# Editing a minibinder against a Haloplanus PEP-utilizing enzyme

The target was a PEP-utilizing enzyme from Haloplanus.

Target sequence: MAEGFHYTGASIINGTSASTGRATGYAHCVEVDLPEGDRLRFEHIHGVENIQEGDIVVMPDLLPAMCEWVDDADGFVVYGEERLTGRGSTYARQLEIPAVIDCPDIQSKVSTGDVLTVDCNAQWVLIHDQETS

Starting binder: NLEELVKKMFEIIAKFRKKYPSELLYKEEDEILFAIEGKKKKYVIWDYINENGEISLIVHENGKRKSKVFVFKKASDFAKKLLEILEN

The two are predicted to dock like this:
Amino acid sequence: MAEGFHYTGASIINGTSASTGRATGYAHCVEVDLPEGDRLRFEHIHGVENIQEGDIVVMPDLLPAMCEWVDDADGFVVYGEERLTGRGSTYARQLEIPAVIDCPDIQSKVSTGDVLTVDCNAQWVLIHDQETS
Amino acid sequence: NLEELVKKMFEIIAKFRKKYPSELLYKEEDEILFAIEGKKKKYVIWDYINENGEISLIVHENGKRKSKVFVFKKASDFAKKLLEILEN
């Protein structure tokens, strides 16, 4: 079955699988405005309302206030939390949404609109290259 | 006050978790995520105190993708809604 995306190559970011399955979609990287030393709260996270159905959400943590929007996503990449017992990992397993955690490097390599594959069997995130003119 | 509301929220949840089959999934000082079987349906419930000092009740019915969200200033209203959800 074709996934409906065309790309010429991929970069691999290894992580830890928090859930099962595999999903490919457009990255939606939430914007984070967290002053140094502060605890992450929902007021520091922006852009969740722009998540589109089928997106792969890239986020530092899955806060409960985000649920209305992340429920539309096909996959999660959580780069701030590293525990399988954390709330985002647990929520993903309960919803059976593919999720990879322990990916701190992803922030510097992924932008909103990139095509990602979250693959829990392989324990990685693929960042698919897009040919530029 | 806020500490008292958090205590009442957890006390209410504890009572329901004793009455219905349930599993604790995640808990912090002002937040809890748990699975619970109501009379007819199974749920994953996420309760926390929001930035306005209110109880937020996030209800995910098994088999449905979207959650439903309810917000309460009073613990008694939270208890009434949770009872309604679990009994229907």

All structures and changes in binding described here were computed, and none was confirmed by measurement.

## The binder's strands and a neighboring loop

The first mutant, E31D, scored level with the starting design, which remained the reference, the best design so far. On the binder's second strand, glutamate had rested against the target's P64 and R87 and formed a salt bridge with R87. The shorter aspartate kept only the bridge, suggesting that charge mattered more than reach.

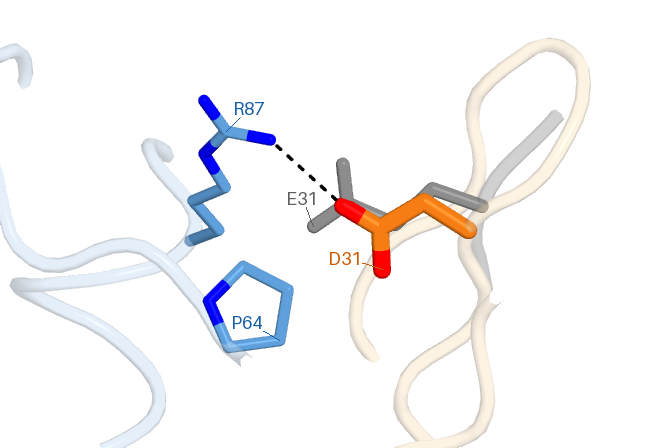
E31D beside target P64 and R87, with the old side chain gray, the new one orange and target residues blue. Here and below, any dashes link polar atoms that lie close in one sampled model; some don't hold up in repeat predictions, and the text doesn't count them.

L33E with I58F was strongly disfavored by the calculation. Binder L33 had touched target T90, and I58 had sat against target P64 and C67, but the mutant could not be placed reliably. Burying a charge or crowding in a ring could each have been responsible.

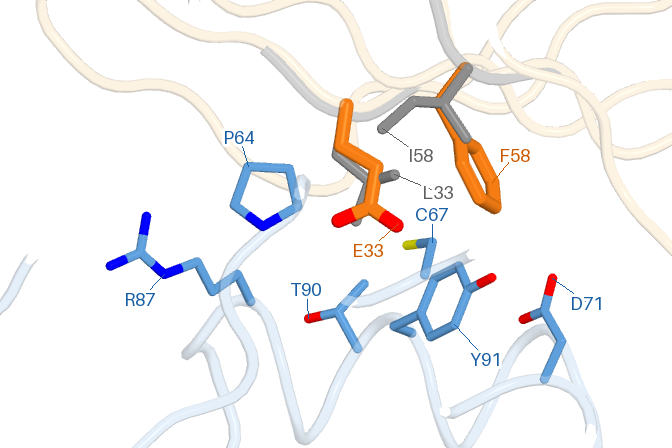
L33E and I58F laid onto the reference pose, near target P64, C67 and T90.

Together, Y48Q, I58V and V69M scored below the reference. Glutamine kept tyrosine's contact with target P64 but lost A65, valine retained isoleucine's partners, and methionine gave up the contact with target E68. Thinner coverage of this target helix may explain the drop, though no edit was isolated.

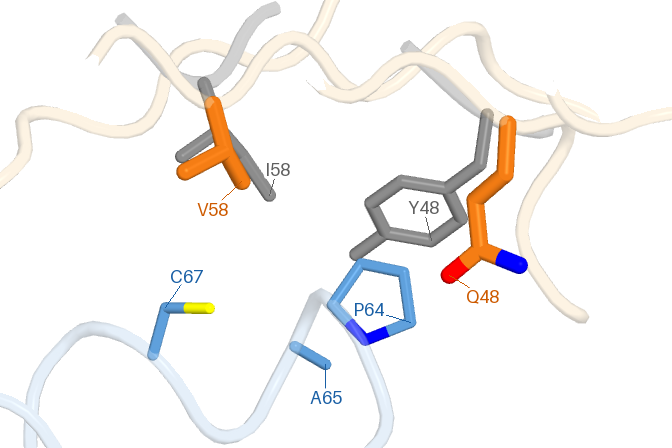
I58V and Y48Q beside target P64, A65 and C67.

E51D left predicted binding about the same and was not kept. This binder loop residue had only grazed target E43, and aspartate put a like charge near it, apparently at little cost.

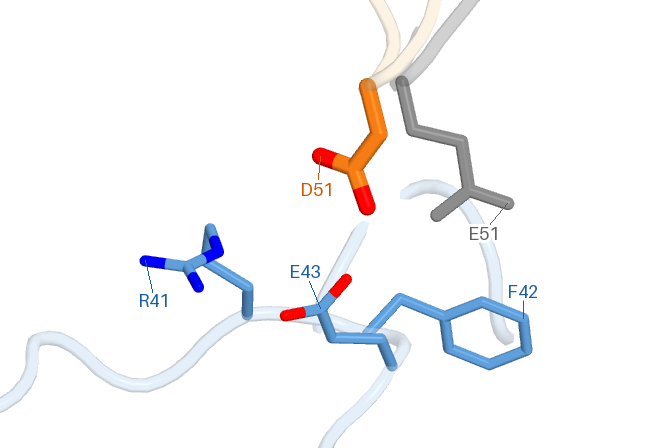
E51D near target R41, F42 and E43.

## Around the target's T90 and D71

The mutant carrying K8E and L33F was predicted to bind more tightly and became the reference. Position 8, in the binder's first helix, had no lasting target contact in either form. Phenylalanine kept leucine's contact with target T90 and added Y91. Elsewhere, binder H60 gained a hydrogen bond to target D71, while V44 left target Q94. A broader hydrophobic surface at 33 plausibly helped, but K8E may have contributed.

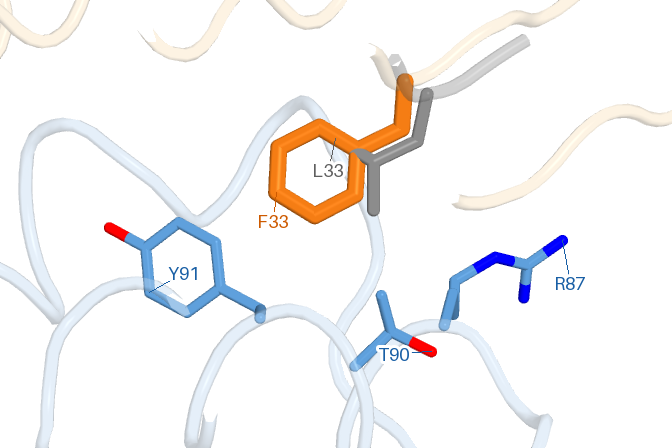
L33F beside target R87, T90 and Y91.

E28D made no appreciable difference to the calculation and was set aside. Neither acid, on the binder's first strand, engaged the target consistently.

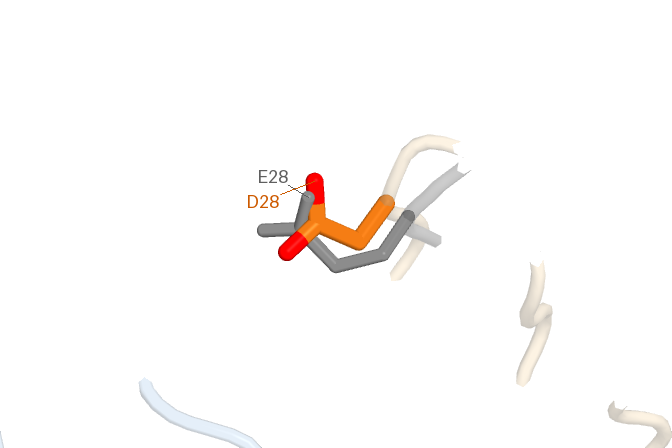
E28D, with no target residue close enough to draw.

The calculation favored A35S, S67P and A79G together, and all three were carried forward. Positions 35 and 79 made no persistent target contact before or after. Proline, which cannot donate hydrogen bonds, lost those that the loop serine had made with target D71. Binder H60 also lost its bond to D71, while K66 moved its salt bridge from target D72 to D71. These contacts do not readily explain the gain; proline may have stiffened the loop.

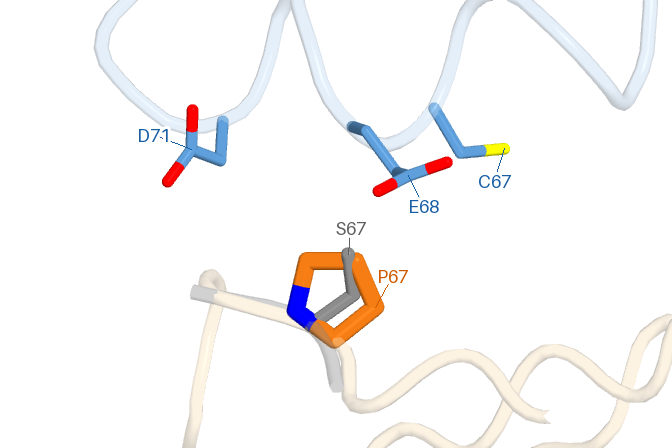
Binder edit S67P near target C67, E68 and D71.

F33Q was expected to be a weaker binder than this new reference. Glutamine still touched target T90 and added a hydrogen bond to the R87 backbone, but lost Y91. A polar bond seemed a poor exchange for hydrophobic surface here.

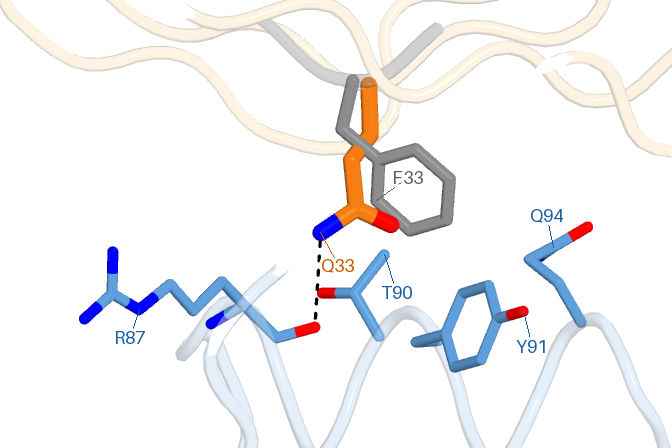
F33Q beside target R87, T90, Y91 and Q94.

## The target's P64 and R87 and their surroundings

W46A was predicted to destabilize the complex severely. From the binder's third strand, tryptophan had spanned target L62, L63, P64, C67, R87 and Y91. Alanine held none of these, the binder shifted, and its F33 and I58 lost contacts too. The large indole ring probably anchored the interface by joining the target's two helical patches.

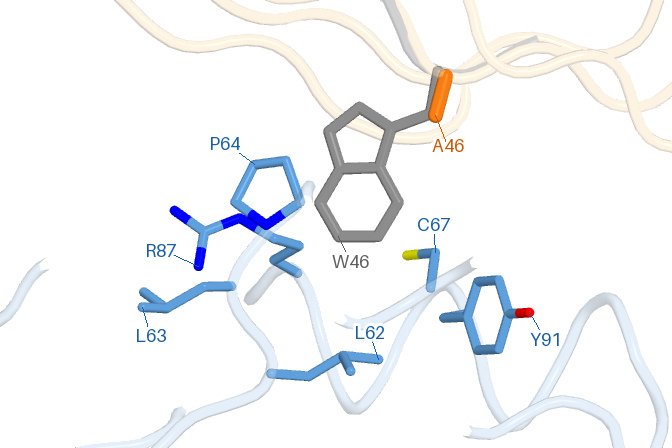
W46A among target L62, L63, P64, C67, R87 and Y91.

Y26G scored far below the reference. The first-strand tyrosine had lain against target G86 and R87, and glycine lost both. A flat ring suits the exposed backbone at G86, and the new glycine may also have loosened the binder's strand.

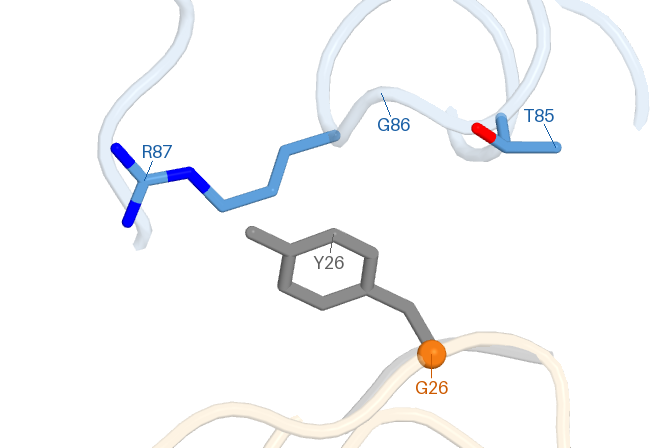
Y26G beside target T85, G86 and R87.

Combining I58S with R65A gave a mutant predicted to bind much more weakly. Serine lost target P64 and only brushed C67. The binder's loop arginine had hydrogen-bonded to the backbone of target A73 and leaned on I97, whereas alanine merely grazed D71. Two separate footholds were weakened at once, so their shares of the loss are unknown.

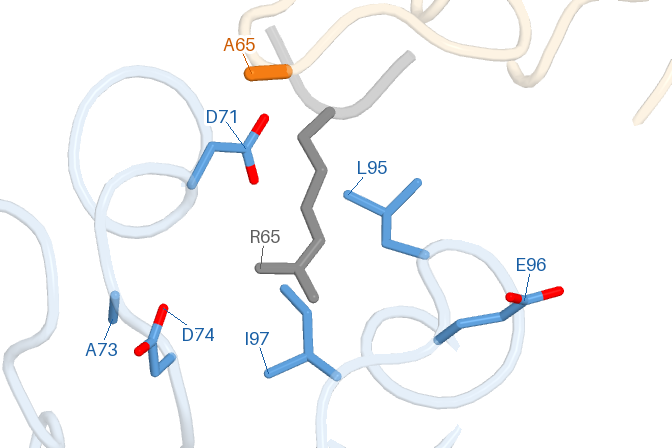
R65A near target D71, A73, L95 and I97.

Y48V with I58M was heavily disfavored. The original side chains had together covered target P64, A65 and C67, but the mutant had no dependable binding arrangement to inspect. Losing the tyrosine ring or isoleucine's compact shape might have spoiled the fit.

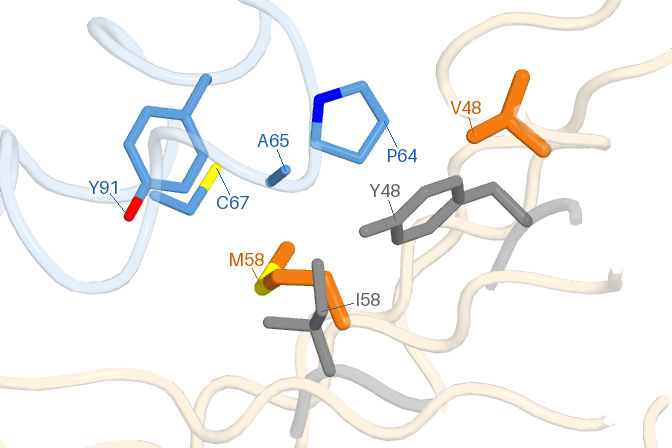
I58M and Y48V with target P64, A65, C67 and Y91.

F33I with K74P scored about even with the reference and was not adopted. Isoleucine contacted target R87 and T90 in place of T90 and Y91, while binder loop position 74 stayed out of steady contact. Unless the edits offset each other, position 33 needed hydrophobic bulk more than it needed a ring or the Y91 contact.

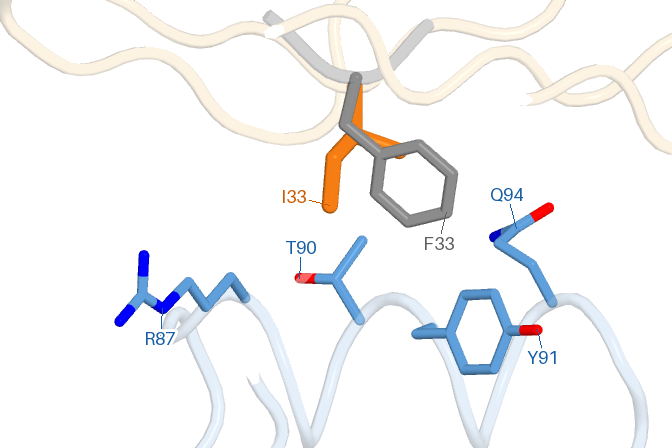
F33I beside target R87, T90, Y91 and Q94.

E31H was expected to be a far weaker binder. Histidine touched target P64 but lost the salt bridge to R87, and a new bridge from binder E28 to R87 did not make up for it. Since aspartate had been tolerated, the likely requirement was a negative charge at position 31 itself.

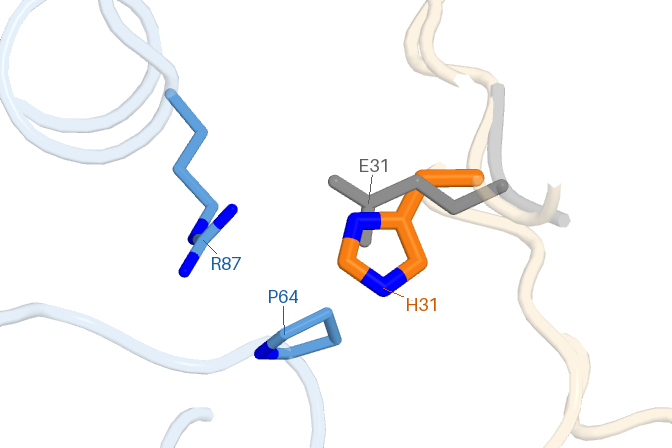
E31H beside target P64 and R87.

E28D, tried again on the reference that now included A35S, S67P and A79G, was predicted to stabilize the complex and was kept. Glutamate had lacked a regular partner, aspartate only skimmed target R87, and binder W46 lost its contact with target L63. Weak attraction to R87 is possible, but the contacts do not explain why this edit fared differently here.

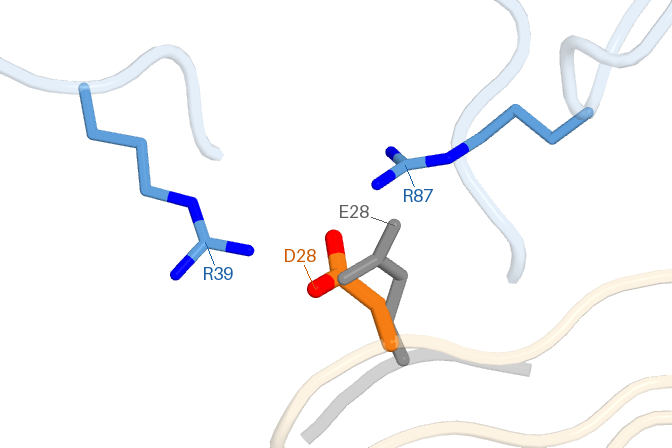
E28D near target R39 and R87.

## The helices bearing the target's A65 and Y91

Y48M with H60N scored far below the updated reference. Methionine held target P64 but not A65. Histidine, on the binder's fourth strand, had hydrogen-bonded to target Y91 and nestled against Y91 and L95; the smaller asparagine kept only L95. Either lost ring could account for the decline.

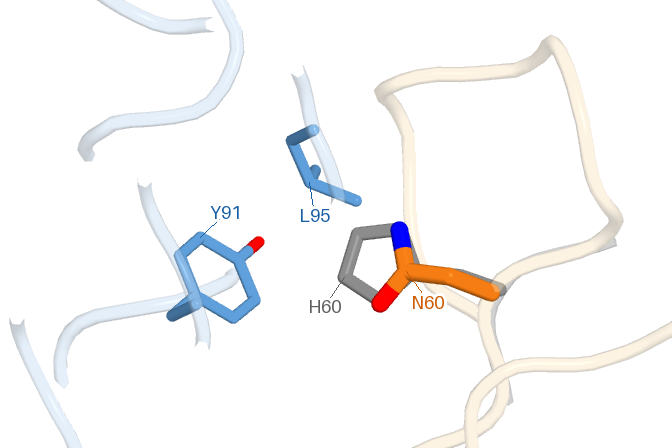
H60N beside target Y91 and L95.

The calculation strongly disfavored the combination of F33Q, Y48R and V69L. In the reference, F33 had met target T90, Y91 and Q94, Y48 had covered target P64 and A65, and V69 had touched target E68. The mutant's placement was too uncertain to assign contacts. F33Q had been unfavorable alone, and a charged arginine over a nonpolar patch may have added to the cost.

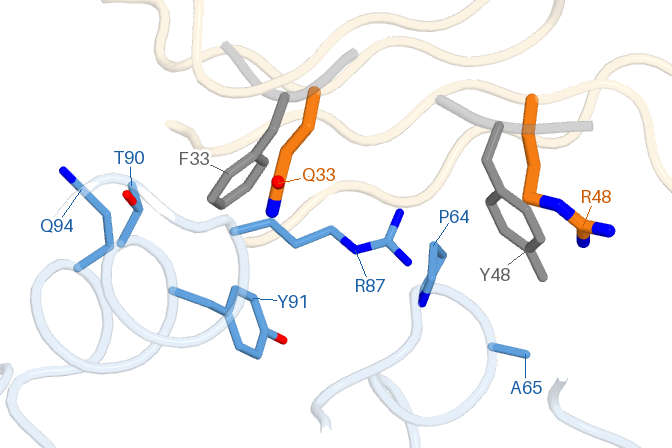
F33Q and Y48R with target P64, A65, T90, Y91 and Q94.

## The whole interface

The best design carried K8E, E28D, L33F, A35S, S67P and A79G. It was predicted to bind far more tightly than the starting binder, and its interface was modelled with confidence.

Final binder: NLEELVKEMFEIIAKFRKKYPSELLYKDEDEIFFSIEGKKKKYVIWDYINENGEISLIVHENGKRKPKVFVFKKASDFGKKLLEILEN

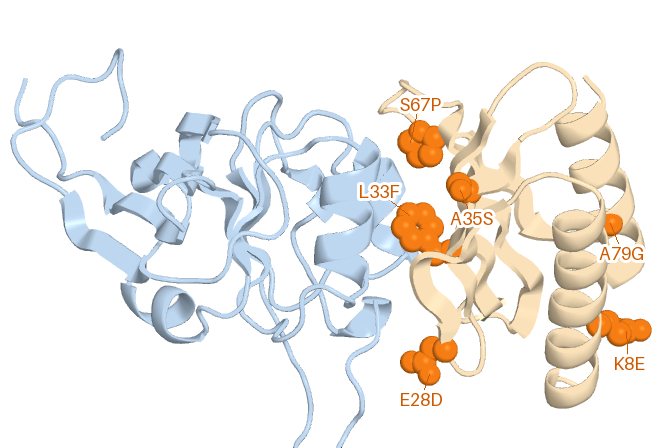
The final complex, with the target pale blue, the binder pale orange and side chains that differ from the start as orange spheres.

Against this target, the predictions favored a largely hydrophobic sheet with a well-placed acid. Single edits gave the clearest evidence: a large aromatic at binder position 46 spanning target P64 to Y91, tyrosine at 26 over target G86 and R87, a negative charge at 31 for R87, and a bulky nonpolar residue at 33 against target T90.

Combined edits argued less directly for keeping binder Y48 and I58 on the target's P64 helix, H60 against target Y91, and R65 bonded to the target's loop backbone around A73. Proline at binder position 67 was favored only as part of a group, and aspartate at 28 only in the later background.

The predictions argued against stripping the rings from positions 26 and 46, removing the charge at 31, or making 33 polar. Every mutant that replaced Y48 or I58 also scored below its reference, though always alongside other edits.